Student: The target is an RNA polymerase sigma-70 region 4 domain-containing protein.

Target sequence: MGIKQELKDLKNLNNLIKVMESENMIEIVEDLTKRKNETIAKIYNLNDSELIEIMLLRHFDGLTWDEISSKTGFSKSKLMTLNKRAMDKLKS

Starting antibody Fv, numbered sequentially along each chain: VH: EVQLVQSGAEVKKPGSSVKVSCKASGGSLSDYATSWVRQAPGQGLEWMGGITLKYGLINYAQKFQGRVTITADESTSTAYMELSSLRSEDTAVYYCARKPVFPYERGLDPPSWGQGTLVTVSS VL: NFMLTQPHSVSESPGKTVTISCTRSSGSIGNNDVYWYQQRPGSAPTTVIYRNSERPSGVPDRFSGSIDSSSNSASLTISGLKTEDEADYYCQSSDGSSPYVVFGGGTKLTVL

The predicted pose of the binder on its target:
Amino acid sequence: MGIKQELKDLKNLNNLIKVMESENMIEIVEDLTKRKNETIAKIYNLNDSELIEIMLLRHFDGLTWDEISSKTGFSKSKLMTLNKRAMDKLKS
Amino acid sequence: EVQLVQSGAEVKKPGSSVKVSCKASGGSLSDYATSWVRQAPGQGLEWMGGITLKYGLINYAQKFQGRVTITADESTSTAYMELSSLRSEDTAVYYCARKPVFPYERGLDPPSWGQGTLVTVSS
Amino acid sequence: NFMLTQPHSVSESPGKTVTISCTRSSGSIGNNDVYWYQQRPGSAPTTVIYRNSERPSGVPDRFSGSIDSSSNSASLTISGLKTEDEADYYCQSSDGSSPYVVFGGGTKLTVL
Repeated sequence: MGIKQELKDLKNLNNLIKVMESENMIEIVEDLTKRKNETIAKIYNLNDSELIEIMLLRHFDGLTWDEISSKTGFSKSKLMTLNKRAMDKLKS
Repeated sequence: EVQLVQSGAEVKKPGSSVKVSCKASGGSLSDYATSWVRQAPGQGLEWMGGITLKYGLINYAQKFQGRVTITADESTSTAYMELSSLRSEDTAVYYCARKPVFPYERGLDPPSWGQGTLVTVSS
Repeated sequence: NFMLTQPHSVSESPGKTVTISCTRSSGSIGNNDVYWYQQRPGSAPTTVIYRNSERPSGVPDRFSGSIDSSSNSASLTISGLKTEDEADYYCQSSDGSSPYVVFGGGTKLTVL
């Protein structure tokens, strides 16, 4: 599974974990949580505070770039530069 | 400004456990990462572990792995640290500290510290 | 894994300027925010600098923080030194590969 798809799935994984917990699906919850934690670990491996923050806001919290700009005060131009750097690093 | 209020001092026997609480007066626990840090007499700050509730992540320093348990209760805005199999060298002041999960997010408080909880381990 | 190295102690006279260094052993100092804490005897630490150079409300502007990429270090600078600045100072940063907190060993500031 490519990194772009892992990032797209991240918010949905968190929501699905909540549903499966409420249905007491223990083994499924453990598998989904492992996948979520693996993707989050890849984001933290960027080892750059600005890159980590914008990737989590974008892909875990599901914010638009406009919302991230408003929340952080980073310009849209800066966010696009940071996004490109983050994606380049994540593709290895 | 957020205040972190910790439970009171404790005197413990070797081999027992202690559970220290840390209650926040404001802000959602999920907006912050909470760390537990101890300081033995005359020594520096030693990180024990932390919890990032937003992601369900709990991390422990290797030295304390197996003896420390960190939990949180978002409904009461309270984090907990339990240290088991206490020894005399565990005598220290135990602090909770927290900082925003997203330090560039506007409106979150700068890092803050609890007042400390003295744990004395003696026979 | 990395370490943050601080001098054990520094001293300077009232009115003067002191700089406390915090050198990172591996990884770039500039990639993860540096925090500075002041701890007076018998008290809990308090934050004097966060996000490399920001001051919390109530911290005098004579406290400043900076990053130096060439030496892979952060610095806390206290100008117009006052006797009440006598305290232990700790730097702190993190490691993205294992998101946990690392403290420097601490620096005892004496104001003579």

Tutor: Every structure and effect on binding here is predicted by a model rather than measured.

Student: What does VL p.Asn31Ser do in CDR-L1?

Tutor: The asparagine shares a backbone hydrogen bond with target Ser49. The variant ranks about level, so the starting design remains the template, our best so far. Serine keeps that bond, which probably needs no particular side chain, and rests against target Asn47.

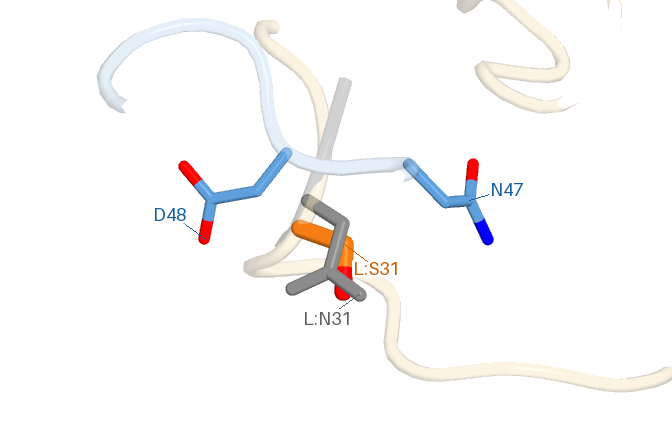
VL p.Asn31Ser, with the old side chain gray, the new one orange, and target Asn47 and Asp48 blue. Only one of the repeated predictions is pictured each time, with dashes for its possible hydrogen bonds; the text goes by what most predictions agree on, which may be fewer bonds.

Student: And VH p.Arg106Lys in CDR-H3?

Tutor: The arginine bonds backbone to backbone with target Lys71. Lysine comes out ahead in the prediction and joins the template. It preserves the bond and positive charge while adding contact with target Thr72, suggesting that its slimmer tip fits better.

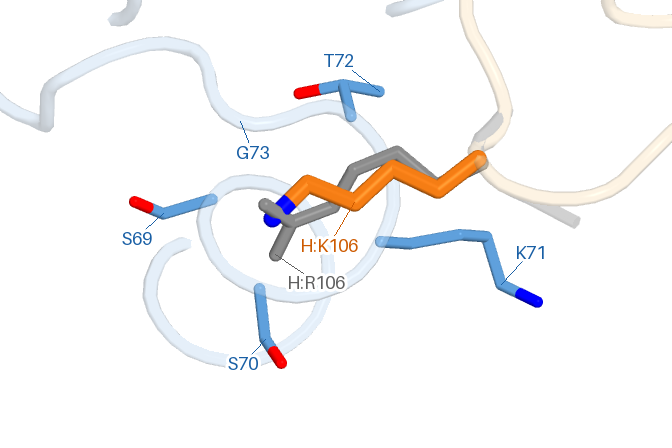
VH p.Arg106Lys beside target Ser69 through Gly73.

Student: What about VH p.Phe102Tyr + VL p.Ser98Gly?

Tutor: The CDR-H3 phenylalanine lies against target Glu53, Leu56 and Leu57; the CDR-L3 serine has no stable contact. The pair is expected to enhance affinity, and both are carried forward. Tyrosine retains the packing and hydrogen-bonds to target Asp61, while glycine only grazes target Tyr44. The added hydroxyl is a plausible cause, though this variant cannot separate the mutations.

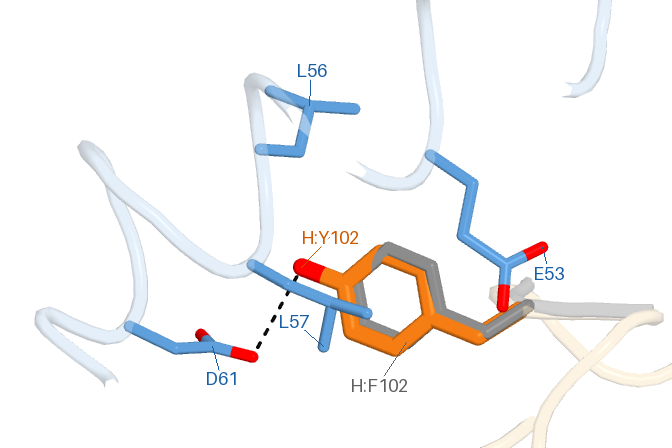
VH p.Phe102Tyr with target Glu53, Leu56, Leu57 and Asp61.

Student: How does VH p.Glu105Asp + p.Lys106Trp fare?

Tutor: The glutamate forms a salt bridge with target Lys71 and a backbone hydrogen bond to Glu53; the lysine meets target Lys71 and Thr72. This variant ranks lower. Aspartate keeps the bridge but loses the bond to target Glu53, which may outweigh tryptophan's new bond to the target Thr72 backbone.

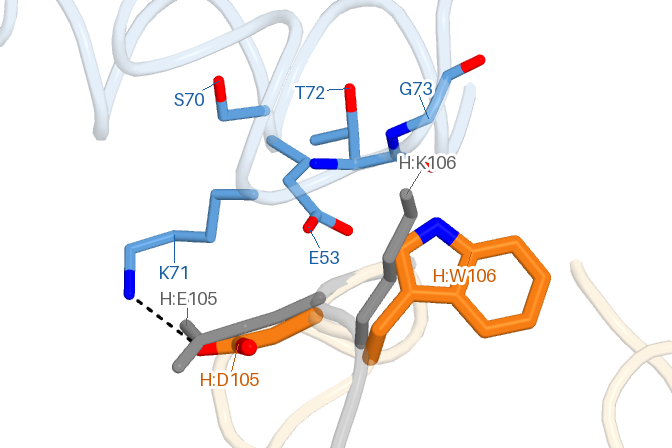
VH p.Glu105Asp + p.Lys106Trp near target Glu53, Lys71 and Thr72.

Student: And VH p.Pro103Leu?

Tutor: This CDR-H3 proline just brushes target Glu53. Predicted binding is essentially unchanged, so proline stays. Leucine's backbone bonds to that glutamate, but packing on target Tyr44 and Leu56 thins elsewhere, perhaps cancelling the gain.

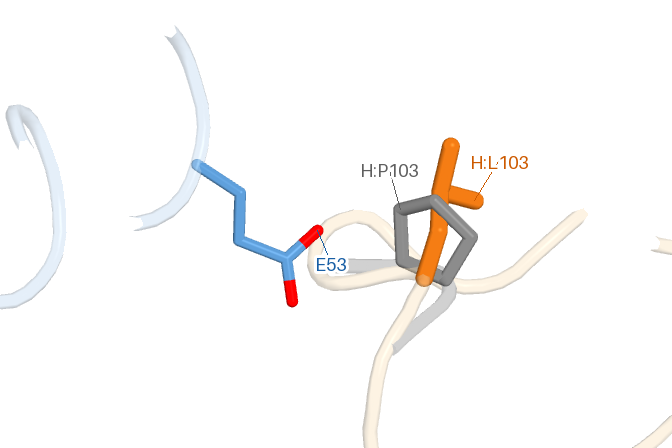
VH p.Pro103Leu beside target Glu53.

Student: What happens with VH p.Pro103Asn + p.Tyr104Leu?

Tutor: Next to that lightly engaged proline, the tyrosine nestles among target Ser49, Glu50, Glu53 and Phe74. The pair underperforms in silico. Asparagine gains a backbone bond to target Glu53 as VH Glu105 loses its own, and leucine trades target Ser49 for Thr72. A flat ring may suit this surface better, although either mutation could be responsible.

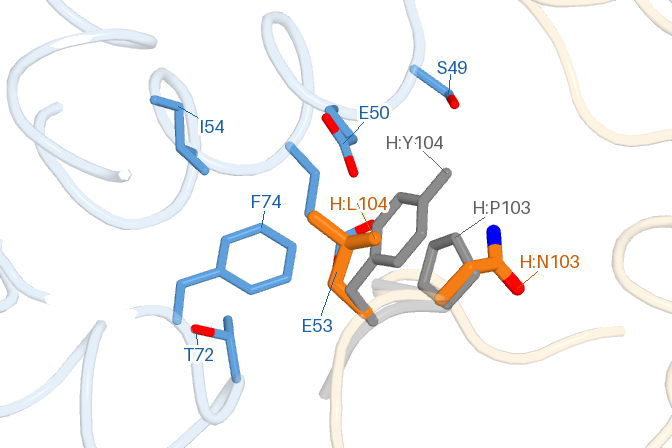
VH p.Pro103Asn + p.Tyr104Leu among target Ser49, Glu50, Glu53, Thr72 and Phe74.

Student: And VL p.Asp95Ser in CDR-L3?

Tutor: The aspartate scarcely reaches target Asn47. The ranking holds steady, as does the template. Serine is equally peripheral, so the charge seems to matter little.

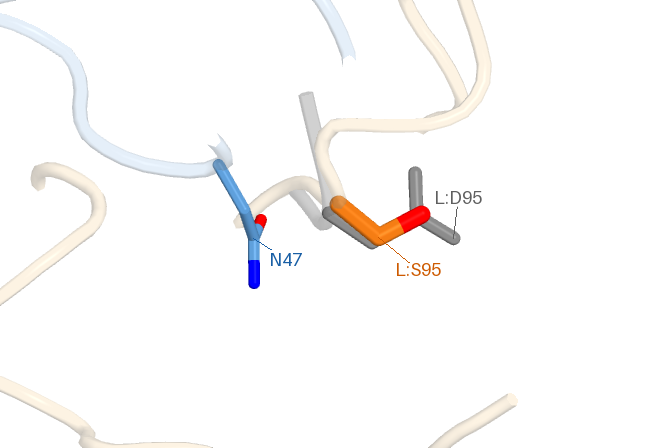
VL p.Asp95Ser near target Asn47.

Student: What about VH p.Lys54Trp + p.Tyr102Thr?

Tutor: The CDR-H2 lysine touches target Phe60 and forms a salt bridge with Asp61, which is also the tyrosine's hydrogen-bond partner. This is a far poorer predicted binder. Its placement is too uncertain to describe new contacts, but replacing both partners of target Asp61 may remove an anchor.

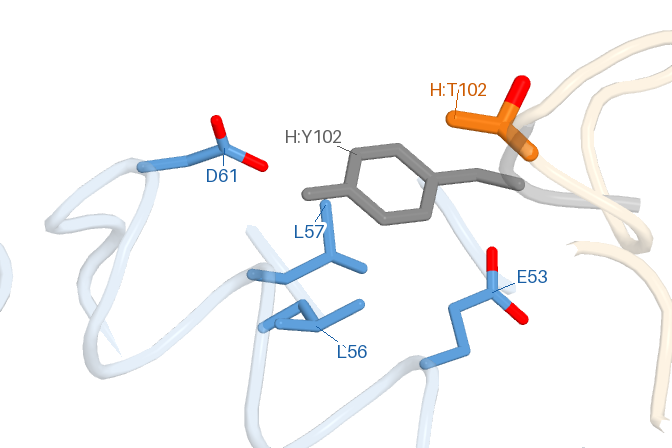
VH p.Tyr102Thr with target Glu53, Leu56, Leu57 and Asp61.

Student: And VH p.Tyr104Leu + VL p.Gly98Trp?

Tutor: The tyrosine spans the patch between target Ser49 and Phe74, while the glycine skims target Tyr44. The variant comes out behind in the prediction. Tryptophan now leans on target Tyr44, but leucine again gives up Ser49. That points toward the missing tyrosine ring without isolating it.

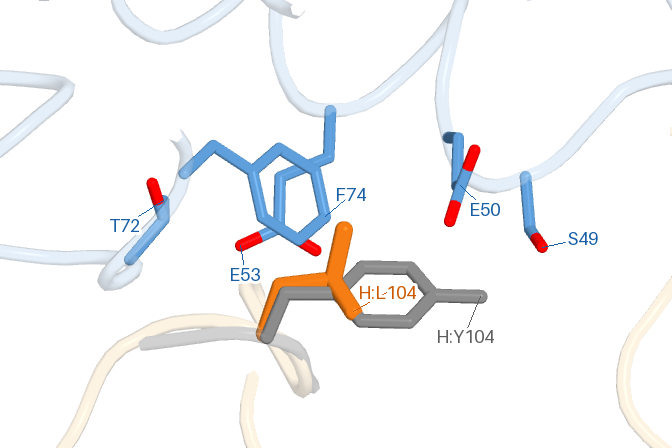
VH p.Tyr104Leu amid target Ser49, Glu50, Glu53, Thr72 and Phe74.

Student: How about VH p.Lys54Met + p.Tyr104Arg?

Tutor: The lysine pairs with target Asp61, and the tyrosine's patch includes the acidic Glu50 and Glu53. The change is expected to reduce affinity sharply. Arginine forms salt bridges with both glutamates, while methionine keeps target Phe60 but loses the Asp61 bridge. Burying charges costs hydration, so the new pairs may not repay the lost bridge and ring.

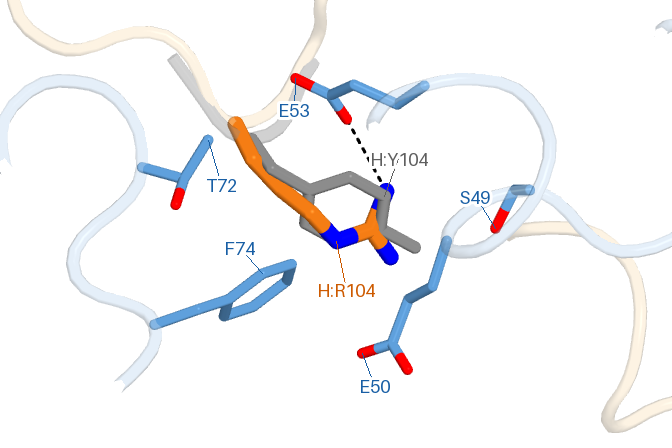
VH p.Tyr104Arg among target Ser49, Glu50, Glu53, Thr72 and Phe74.

Student: What does VL p.Gly98Ile do?

Tutor: The glycine has only glancing contact with target Tyr44. Isoleucine roughly ties in silico and is not kept. It hardly reaches target Asn45, consistent with a tolerant position at the rim.

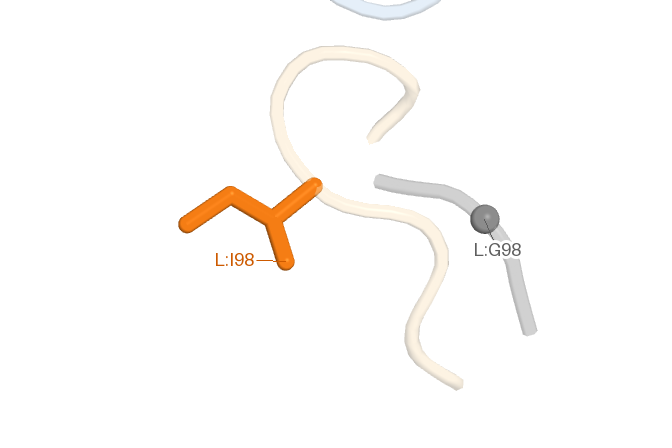
VL p.Gly98Ile, with the old binder overlaid on the new pose and no target residue near enough to draw.

Student: And VH p.Tyr102Phe + VL p.Gly96Leu?

Tutor: The tyrosine bonds to target Asp61; the CDR-L3 glycine lightly touches target Tyr44, Asn47 and Ile52. Together the mutations rank lower. Leucine contacts target Asn45 and makes a backbone bond to Asn47, but phenylalanine loses target Asp61. This again suggests a useful hydroxyl, though losing glycine's flexibility could also hurt.

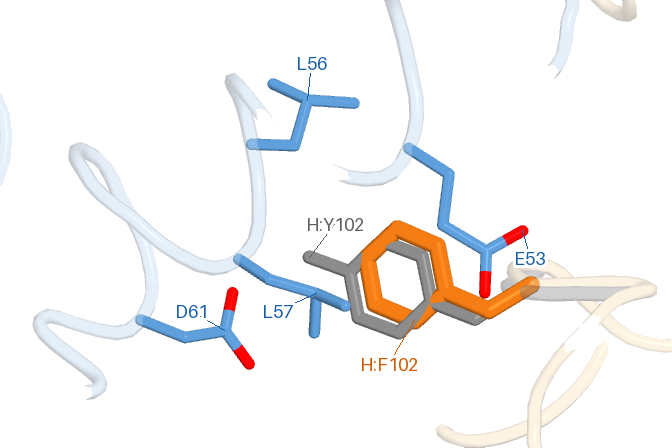
VH p.Tyr102Phe beside target Glu53, Leu56, Leu57 and Asp61.

Student: What about VH p.Tyr55Leu in CDR-H2?

Tutor: The tyrosine sits against target Ile40, Tyr44, Leu56 and Phe60, its backbone bonded to Lys36. Leucine outperforms it in silico and enters the template. It keeps all those contacts except Ile40, and VL Gly96 gains backbone bonds to target Asn45 and Asn47. A smaller hydrophobic side chain may let the loops settle more snugly.

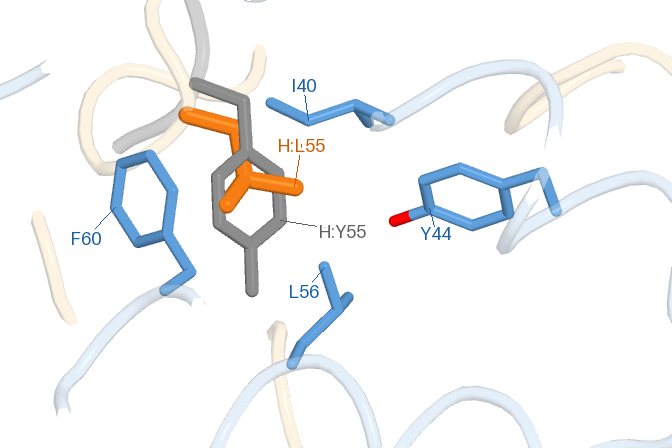
VH p.Tyr55Leu against target Ile40, Tyr44, Leu56 and Phe60.

Student: And VH p.Leu55Glu + p.Tyr104Arg?

Tutor: The leucine covers that hydrophobic patch, and the tyrosine the one around target Glu53. The result is a poorer predicted binder. Glutamate hydrogen-bonds to target Tyr44 but abandons Leu56 and Phe60, while arginine forms a salt bridge with target Glu53. Charge probably substitutes badly for packing at one or both positions.

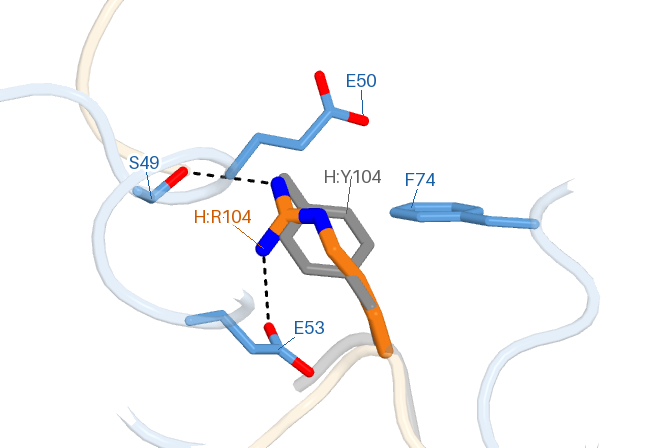
VH p.Tyr104Arg with target Ser49, Glu50, Glu53 and Phe74.

Student: How does VH p.Tyr104Phe compare?

Tutor: The tyrosine contacts target Ser49, Glu50, Glu53 and Phe74. The prediction puts the two on a par, so tyrosine stays. Phenylalanine reproduces every contact, implying that this hydroxyl is dispensable.

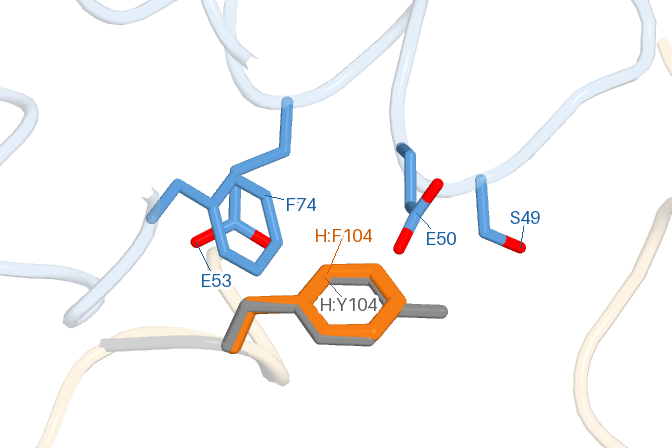
VH p.Tyr104Phe among target Ser49, Glu50, Glu53 and Phe74.

Student: And VH p.Leu55Tyr + p.Pro103Glu?

Tutor: The leucine meets target Tyr44, Leu56 and Phe60, and the proline grazes target Glu53. This variant falls far behind in the prediction. Tyrosine regains target Ile40 and glutamate's backbone bonds to Glu53, but VH Glu105 loses its bond there and VH Lys106 leaves target Thr72. Besides undoing a favorable mutation, the pair puts an acid near the target's acids, which may disturb CDR-H3.

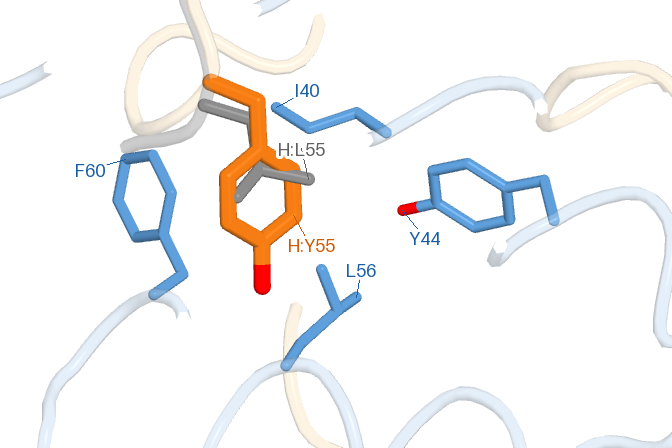
VH p.Leu55Tyr against target Ile40, Tyr44, Leu56 and Phe60.

Student: Which design ranks highest overall?

Tutor: The one carrying VH p.Tyr55Leu + p.Phe102Tyr + p.Arg106Lys + VL p.Ser98Gly, a far better predicted binder than the start, with a confidently modelled interface.

Its sequence: VH: EVQLVQSGAEVKKPGSSVKVSCKASGGSLSDYATSWVRQAPGQGLEWMGGITLKLGLINYAQKFQGRVTITADESTSTAYMELSSLRSEDTAVYYCARKPVYPYEKGLDPPSWGQGTLVTVSS VL: NFMLTQPHSVSESPGKTVTISCTRSSGSIGNNDVYWYQQRPGSAPTTVIYRNSERPSGVPDRFSGSIDSSSNSASLTISGLKTEDEADYYCQSSDGSGPYVVFGGGTKLTVL

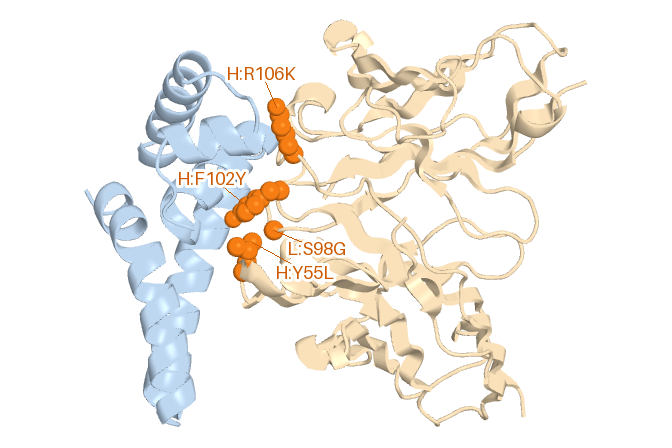
The final complex, with the target pale blue, the binder pale orange and side chains that differ from the start as orange spheres.

Student: So what does this target want from a binder?

Tutor: In CDR-H2, the predictions favor lysine at VH 54, opposite target Asp61, and a compact hydrophobic leucine at VH 55, against target Tyr44, Leu56 and Phe60. In CDR-H3, they favor tyrosine at VH 102 to reach target Asp61, tyrosine or phenylalanine at VH 104, glutamate at VH 105 for target Lys71, and lysine at VH 106 beside target Thr72. VL 31 to 33 and VL 96 supply hydrogen bonds, mostly through backbone, to target Asn45, Asn47 and Ser49, while VL 95 and 98 look more tolerant.

Variants rank lower when they remove the partners of target Asp61, put an acid at VH 55 or 103, or replace the VH 104 ring, even with an arginine that gains salt bridges. Those warnings all come from paired mutations, so each position's share remains uncertain.